# A nanobody against the helical face of a Flavobacteriales GTP-binding protein

The binder covered a largely helical surface of a GTP-binding protein from Flavobacteriales, where hydrophobic side chains lay among charged and polar ones. Nothing was assayed: all structures and effects on binding were computed predictions.

Target sequence: MENHTLTHEFPEYEVKIRNLKAADESFKKLYVNYEEVNALIAHYEDGGENHTTDEHLTDLRRKRVHLKDDIYAFLNQH

Starting nanobody: QVQLVETGGGLVQPGGSLRLSCTASGFELTFSFEYWVRQAPGKGLEWLSGILNFNLEASYARSVKGRFTISRDNAKNTLYLQMNSLQPDDTAVYFCVKPSLPEEKSGMKEYWGQGTQVTVSS

Predicted structure:
């Protein structure tokens, strides 16, 4: 059972994530991009009809990793 | 009510170039990422390229990497696909796709253009 929500990925940063999402426009955009990529991956993995190629899904998973790394870097700057 | 309009298709000789555009209109929408797909005659959909709106990070399918370039002009709300070194196998209908996750709704919604025909033939 995979849970890719940011609070599961970074439980130690839960309060900071909430505060930055509300206060920092760049972080909010990064957060929204992560959530939407995560939702699209789930849509293609869970939907009855699969409408995309394996190459596309692999790319989306790579994008999710990159976004997660950017979020982590942002969280460690302060 | 949301419309995506692709333009820029046409007939081109092998080795030629075309630039496709996809302009979104309608009520206020924010798209986090966008991509191009194509469908050749009698074939399934093939994902070609995608771009993240946030940092304009681009990615490409192996079949088009090095020949196609995706880009976006946020001021015009327009997505582009520059296609170089076109070959007959690139003949297809090309679609832009803009998925979005509405905050007040569950589930992903995908917006599609009507498609634009690209024909590569001598």
């Amino acid at each position: 059972m995979e849970n890719h929500t940011l609070t599961h990925e970074f439980p130690e940063y839960e309060v900071k994530i909430r505060n930055l999402k509300a206060a920092d426009e760049s972080f909010k955009k990064l957060y929204v991009n992560y959530e939407e990529v995560n939702a699209l991956i789930a849509h293609y993995e869970d939907g009855g009809e699969n409408h995309t190629t394996d190459e596309h899904l692999t790319d989306l998973r790579r994008k999710r990793v990159h976004l997660k790394d950017d979020i982590y870097a942002f969280l460690n700057q302060h | 009510q949301v419309q995506l309009v692709e333009t820029g298709g046409g007939l081109v000789q092998p080795g030629g170039s075309l630039r496709l555009s996809c302009t979104a209109s309608g009520f206020e929408l924010t798209f986090s990422f966008e991509y191009w797909v194509r469908q050749a005659p009698g074939k399934g959909l093939e994902w070609l390229s995608g771009i993240l709106n946030f940092n304009l990070e681009a990615s490409y399918a192996r079949s088009v990497k090095g020949r196609f370039t995706i880009s976006r002009d946020n001021a015009k709300n327009t997505l582009y696909l520059q296609m170089n070194s076109l070959q007959p196998d690139d003949t297809a209908v090309y679609f832009c796709v803009k998925p979005s996750l509405p905050e007040e709704k569950s589930g992903m919604k995908e917006y599609w253009g009507q498609g634009t025909q690209v024909t590569v033939s001598s």

Numbering is sequential along each chain, with no antibody scheme. Initially, the binder's CDR1 and CDR3 loops covered the target from Glu36 to Tyr44, CDR2 reached target Lys29 and Lys63, and framework residue Trp47 rested on target Glu55, His56 and Asp59. Each candidate carried binder mutations made on the incumbent, the best design at that point.

## CDR2 and the target's Asp59 and Lys63

The first candidate had histidine in place of Leu52, serine in place of Asn55 and methionine in place of Leu101. On the target, Leu52 had touched Lys63, Asn55 had grazed Asp70, and Leu101 had covered Glu36 and Ala39. The predicted outcome was no real change in binding, and the incumbent stayed. His52 hydrogen-bonded to target Asn33, perhaps offsetting Met101's fainter contacts.

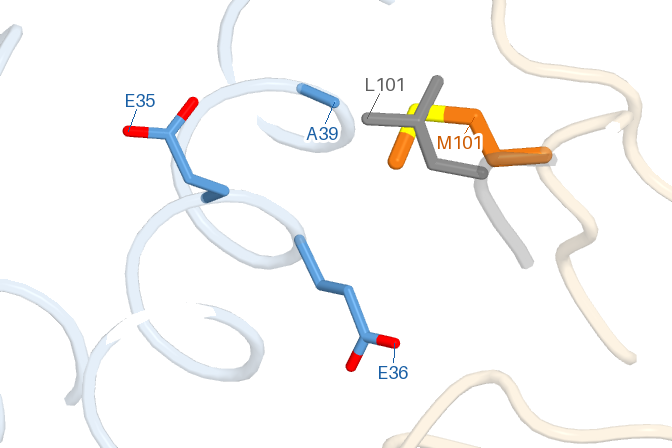
Methionine (orange) in place of Leu101 (gray), beside target Glu35, Glu36 and Ala39 (blue). The close-ups each come from a single predicted structure, whose polar contacts are dashed; some don't hold up in repeat predictions, and the text doesn't count them.

Next came histidine in place of Asn55, tyrosine in place of Ser59 and lysine in place of Leu101. Ser59 had hydrogen-bonded to target Asp59 and Lys63. The model indicated severely impaired binding. No reliable pose emerged, so new contacts were unknown; tyrosine may have been too large for serine's polar site.

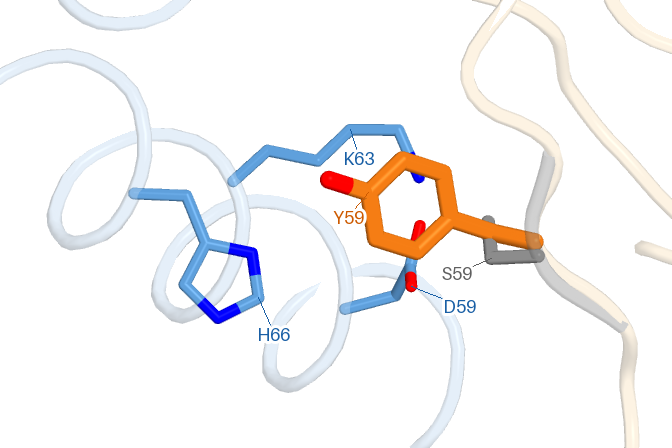
Tyrosine in place of Ser59, overlaid on the earlier pose near target Asp59, Lys63 and His66.

Another candidate carried leucine in place of Tyr35, glutamine in place of Gly50 and valine in place of Ser59. Tyr35 had bonded to target Tyr44 and touched His56, while Gly50 had grazed target Lys63. This binder was predicted to engage far less tightly than the incumbent. Its placement was uncertain, but valine's lack of a hydroxyl plausibly contributed.

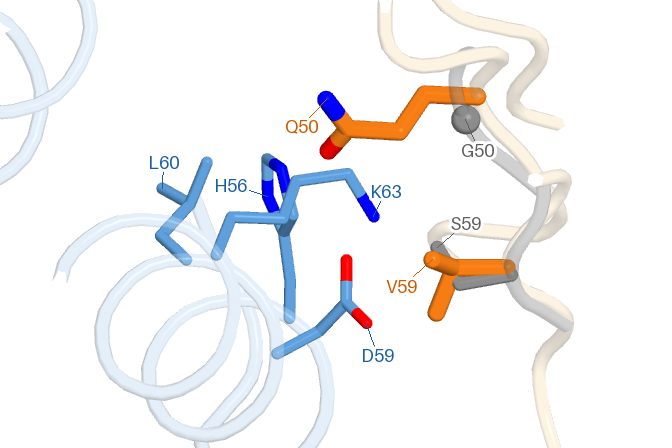
Valine in place of Ser59 and glutamine in place of Gly50, overlaid on the earlier pose near target Asp59 and Lys63.

Tryptophan in place of Phe33 accompanied aspartate in place of Ser59 and asparagine in place of Leu101. Phe33 had contacted target Glu36, Val37, Leu40 and Leu60. The mutations rendered the binder far less potent in the prediction. No dependable pose resulted; repulsion between the new aspartate and target Asp59 was one possible cause.

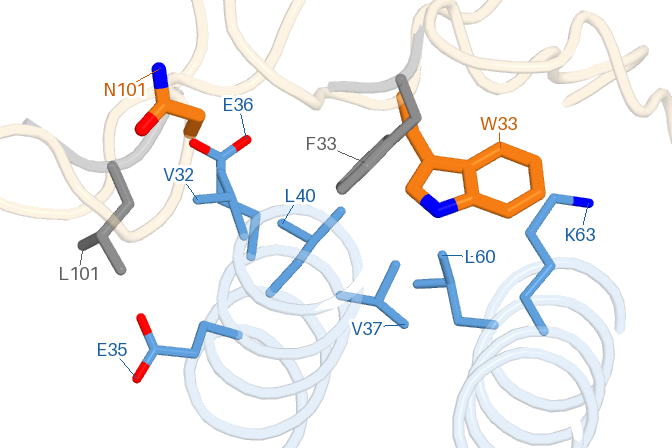
Tryptophan in place of Phe33 and asparagine in place of Leu101, overlaid on the earlier pose near target Glu36, Val37 and Leu40.

## The loops over target Glu36, Ala39 and Leu40

The next candidate put phenylalanine in place of both Pro99 and Leu101, and arginine in place of Ser106. Pro99 had touched target Leu40, Leu101 target Glu36 and Ala39, and Ser106 nothing consistently. The computed outcome was a gain in binding, making this the incumbent. Both rings kept their predecessors' partners and perhaps covered them more fully, while Arg106 found none. The pose shifted, bringing binder Phe54 onto target Asn33 and Leu67.

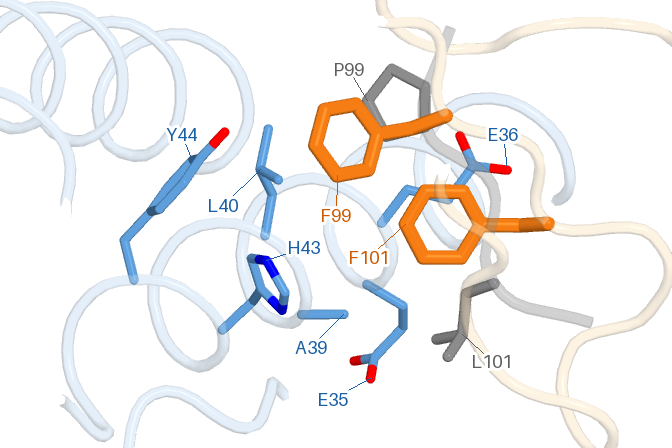
Phenylalanine in place of Pro99 and Leu101, with target Glu36, Ala39, Leu40 and Tyr44.

Aspartate in place of Ser32 came with tyrosine in place of Phe54, isoleucine in place of Phe101 and threonine in place of Glu104. Ser32 had hydrogen-bonded to target Glu36, Phe54 had met target Asn33, Val37 and Leu67, and Glu104 had no steady partner. Modelling returned greatly impaired binding. Asp32 sat close to target Glu36, probably exchanging a bond for repulsion, and Ile101 did not reach target Ala39.

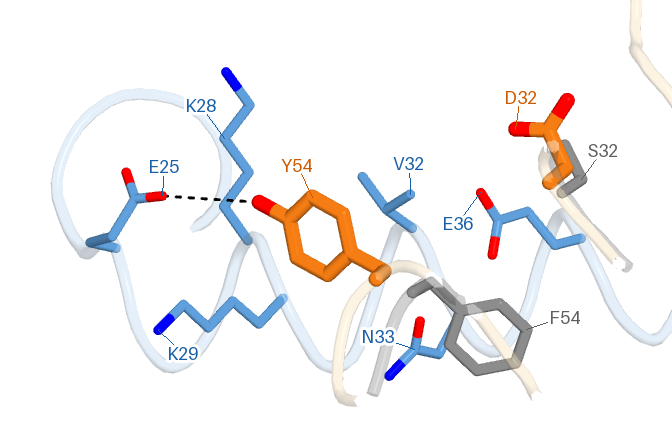
Tyrosine in place of Phe54 and aspartate in place of Ser32 near target Lys29, Asn33 and Glu36, with the old binder overlaid on the new pose.

A further candidate had serine in place of Phe31, proline in place of Phe33, glycine in place of Leu52 and leucine in place of Met108. On the target, Phe31 had held nothing steadily, Phe33 had touched Glu36, Val37 and Leu40, Leu52 had met Lys63, and Met108 had covered Leu40 and His43. This binder was predicted to engage more tightly than the incumbent and replaced it. Pro33 kept target Glu36 and Leu40, Leu108 added Ala39, and the bond to Glu36 passed from binder Ser32 to Asn53. Smaller side chains may have let the loops settle better.

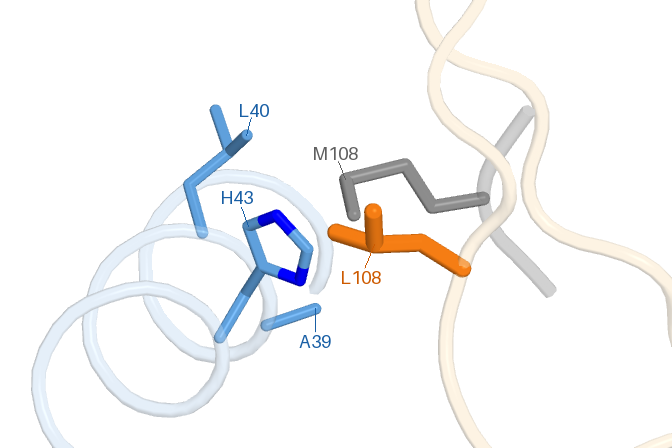
Leucine in place of Met108, with target Ala39, Leu40 and His43.

## From target Leu67 across to His43

Tyrosine in place of Leu56 was combined with glycine in place of Leu108 and methionine in place of Glu110. Leu56 had lain against target Lys63 and Leu67, and Glu110 had bonded to target Tyr44. These mutations left the binder less potent in the model. Tyr56 bonded to target Asp70 and Met110 met target Leu40 and His43, but Gly108 only brushed His43. Losing leucine's packing may have outweighed the additions.

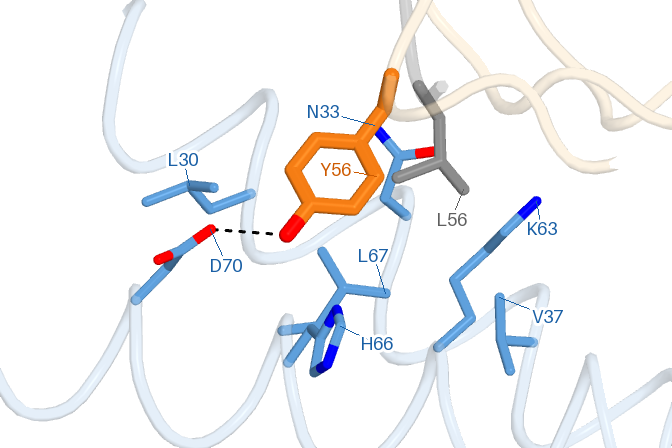
Tyrosine in place of Leu56, with target Asn33, Lys63, Leu67 and Asp70.

Tyrosine in place of Leu56 recurred with tryptophan in place of Glu57 and arginine in place of Phe101. Glu57 had made a backbone hydrogen bond with target Lys63. The predicted outcome was a loss of binding. Both new aromatics found partners, including target Asn33, but Arg101 found none, suggesting that phenylalanine's cover of target Glu36 and Ala39 mattered.

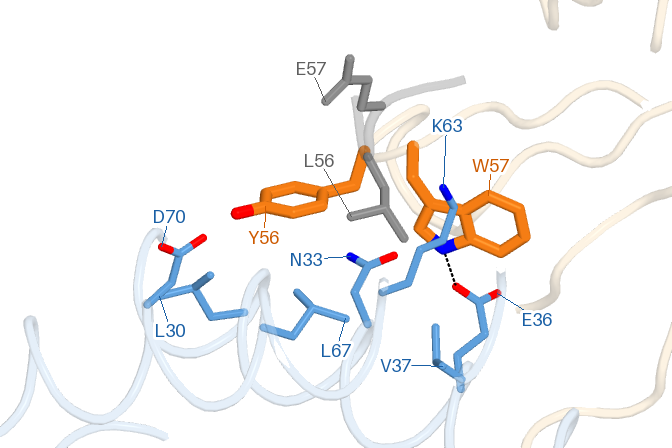
Tyrosine in place of Leu56 and tryptophan in place of Glu57, with target Leu30, Asn33, Lys63 and Leu67.

Then came asparagine in place of Tyr35, valine in place of Phe101 and methionine in place of Leu108. Tyr35 had rested against target Tyr44 and His56. The model reported sharply impaired binding. Met108 kept leucine's partners and added a backbone bond with target His43, but Asn35 retained only glancing contacts and Val101 no steady ones. Both were probably too short.

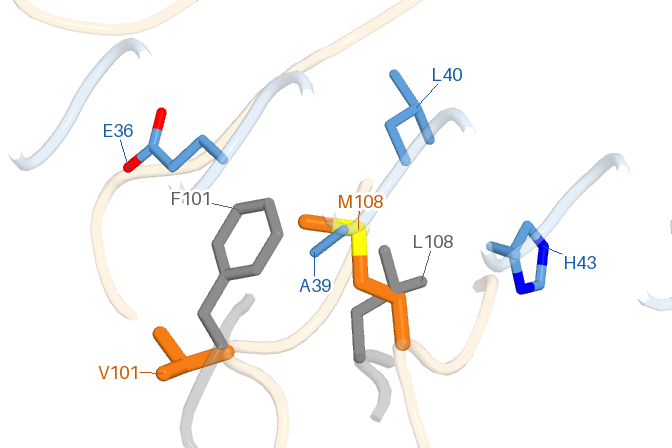
Methionine in place of Leu108 and valine in place of Phe101, with target Glu36, Ala39, Leu40 and His43.

Proline in place of Leu56, arginine in place of Phe101 and isoleucine in place of Leu108 changed residues that had covered, respectively, target Leu67, Glu36 and His43, among others. This binder was expected to engage far less tightly than the incumbent. Pro56 and Arg101 had no lasting contacts and Ile108 lost target His43, so packing likely suffered in both loops.

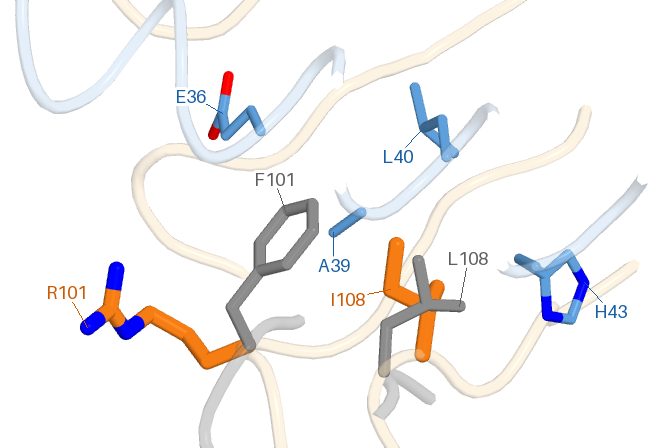
Isoleucine in place of Leu108 and arginine in place of Phe101, with target Glu36, Ala39, Leu40 and His43.

Another candidate had aspartate in place of Asn53, threonine in place of Phe54 and valine in place of Leu108. Asn53 had bonded to target Glu36, and Phe54 had covered target Lys29 and Val32. The mutations lowered the binder's predicted potency. Asp53 bonded to target Asn33 instead, and Thr54 lost steady contact. Since Val108 kept leucine's partners, the CDR2 changes seemed the likelier cause.

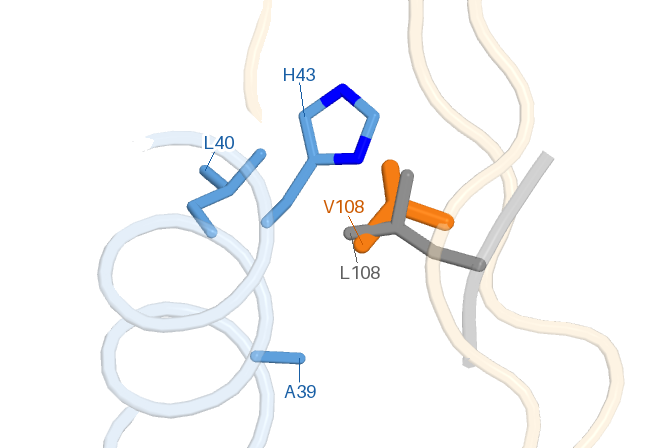
Valine in place of Leu108, with target Ala39, Leu40 and His43.

## The surface around target Tyr44

Methionine in place of Ser59 joined arginine in place of Phe99 and isoleucine in place of Glu110. On the target, Ser59 had bonded to Asp59 and Lys63, Phe99 had touched Leu40, and Glu110 had bonded to Tyr44. The computed outcome was a large loss of binding. No trustworthy pose remained; removing hydrogen bonds while bringing charge toward a hydrophobic patch could explain it.

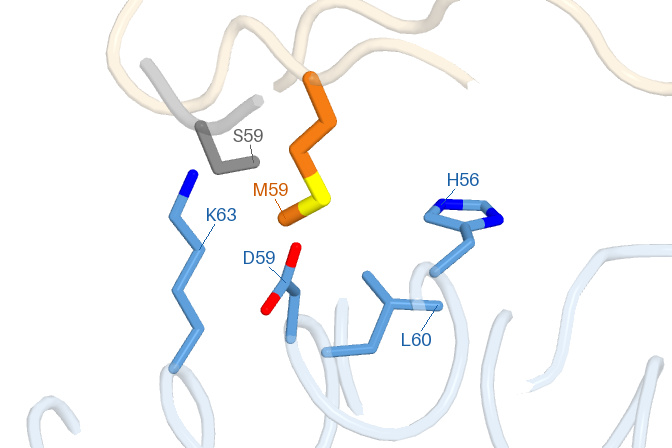
Methionine in place of Ser59, with target His56, Asp59, Leu60 and Lys63.

Glutamine in place of Leu56, lysine in place of Phe101 and tryptophan in place of Glu110 altered partners of target Leu67, Ala39 and Tyr44, respectively. Modelling gave heavily impaired binding. The binder could not be placed reliably, possibly because two hydrophobic contact residues had become polar and a hydrogen-bond acceptor was gone.

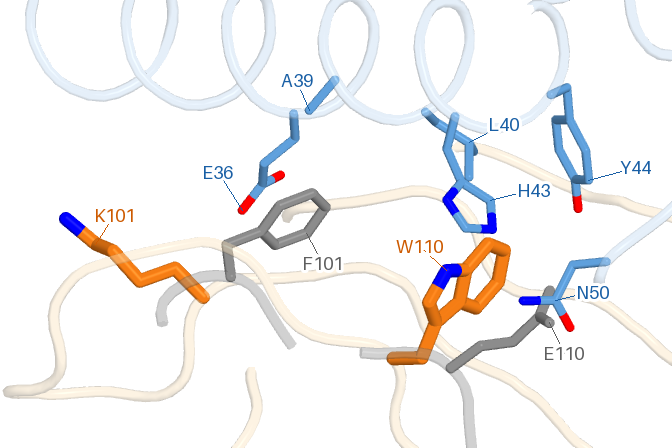
Tryptophan in place of Glu110 and lysine in place of Phe101, with target Glu36, Ala39, His43 and Tyr44.

## CDR2 around target Val32 and Asn33

Serine in place of both Asn53 and Phe54 came with leucine in place of Glu57 and arginine in place of Gly107. On the target, Asn53 had held Glu36, Phe54 Lys29 and Val32, and Glu57 Lys63; Gly107 had no steady partner. This binder was predicted to engage less tightly than the incumbent. Both serines formed hydrogen bonds, Leu57 took over target Lys63 and Leu67 from binder Leu56, and Arg107 grazed target Asp46. The missing Phe54 ring was a plausible cost.

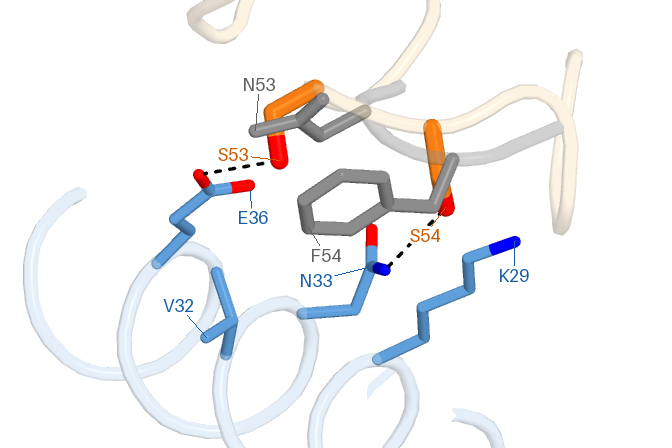
Serine in place of Asn53 and Phe54, with target Lys29, Val32, Asn33 and Glu36.

Serine in place of Asn53 and leucine in place of Glu57 were then joined by methionine in place of Tyr35, which had touched target Tyr44 and His56. The set rendered the binder more potent in the model, and it became the incumbent. Met35 kept target His56, Ser53 bonded to target Asn33 and Glu36, and Leu57 lay against target Asn33, Lys63 and Leu67. Binder Phe99 also reached target Tyr44. Retaining Phe54 may have separated this candidate from the preceding one, although positions 35 and 107 differed too.

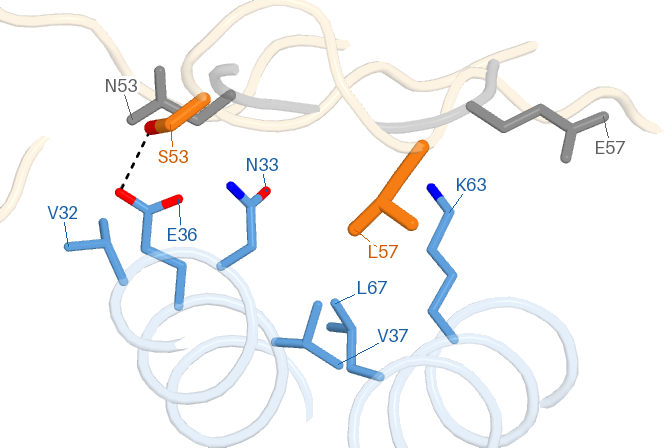
Leucine in place of Glu57 and serine in place of Asn53, with target Asn33, Glu36, Lys63 and Leu67.

Next were serine in place of Gly52, glutamine in place of Phe54 and threonine in place of Leu56. Gly52 had grazed target Asn33, and Leu56 had rested against it. The predicted outcome was a loss of binding. Ser52 made only faint contacts and Thr56 bonded to target Asn33, while Gln54 kept target Val32 but lost Lys29. Again, polar contacts apparently failed to replace packing.

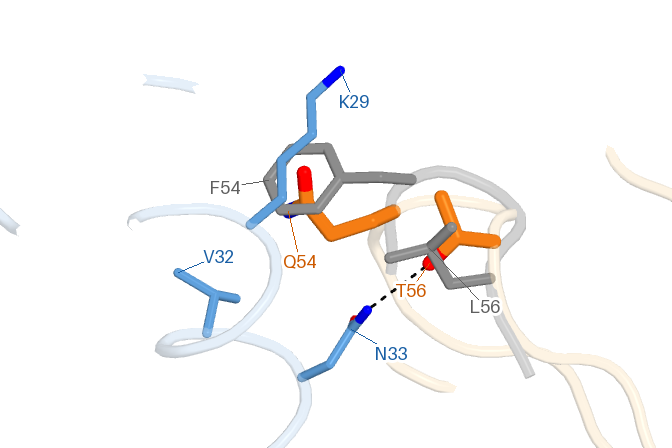
Glutamine in place of Phe54 and threonine in place of Leu56, with target Lys29, Val32 and Asn33.

Alanine in place of both Pro33 and Glu110 accompanied arginine in place of Ser53 and serine in place of Phe54. Pro33 had touched target Glu36 and Leu40, and Glu110 had bonded to target His43 and Tyr44. The model indicated greatly impaired binding. Ala33 lost target Leu40, Arg53 touched target Val32 and Glu36 without serine's bonds, Ser54 only skimmed the surface, and Ala110 lost contact. These losses probably accumulated.

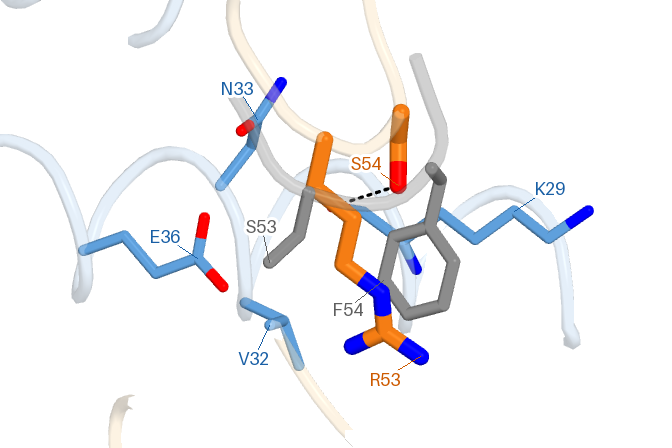
Arginine in place of Ser53 and serine in place of Phe54, with target Lys29, Val32, Asn33 and Glu36.

## The whole interface

The best design was the incumbent that introduced Met35, Ser53 and Leu57, having inherited Ser31, Pro33, Gly52, Phe99, Phe101, Arg106 and Leu108. It was predicted to bind far better than the start, with a confidently modelled interface.

Its sequence: QVQLVETGGGLVQPGGSLRLSCTASGFELTSSPEMWVRQAPGKGLEWLSGIGSFNLLASYARSVKGRFTISRDNAKNTLYLQMNSLQPDDTAVYFCVKFSFPEEKRGLKEYWGQGTQVTVSS

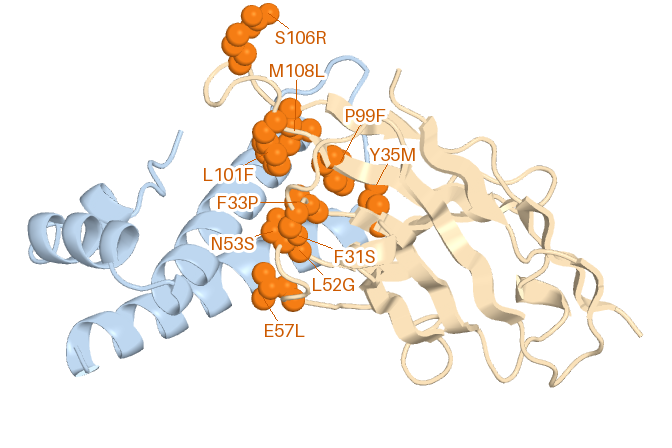
The final complex, with the target pale blue, the binder pale orange and side chains that differ from the start as orange spheres.

The predictions favored hydrophobic cover of the target helix from Glu36 to Tyr44, supplied by binder Phe99, Phe101, Leu108 and a compact Pro33. In CDR2 they favored Phe54 over target Lys29 and Val32, with Leu56 against target Asn33 and Leu57 against target Lys63 and Leu67. Charged target residues could take such partners because their side chains include nonpolar carbon stretches. Binder Met35 and Trp47 covered target His56.

The favored polar contacts were binder Ser59 with target Asp59 and Lys63, Ser53 with target Asn33 and Glu36, and Glu110 with target His43 and Tyr44. Every candidate that replaced Ser59 lacked a reliable pose, and every one that replaced Phe54, Phe101 or Glu110 fared worse. The predictions also argued against acidic residues near target Glu36 or Asp59, basic residues at binder positions 99 and 101, and glycine at 108. Because mutations always came in groups, each of these preferences remained an inference.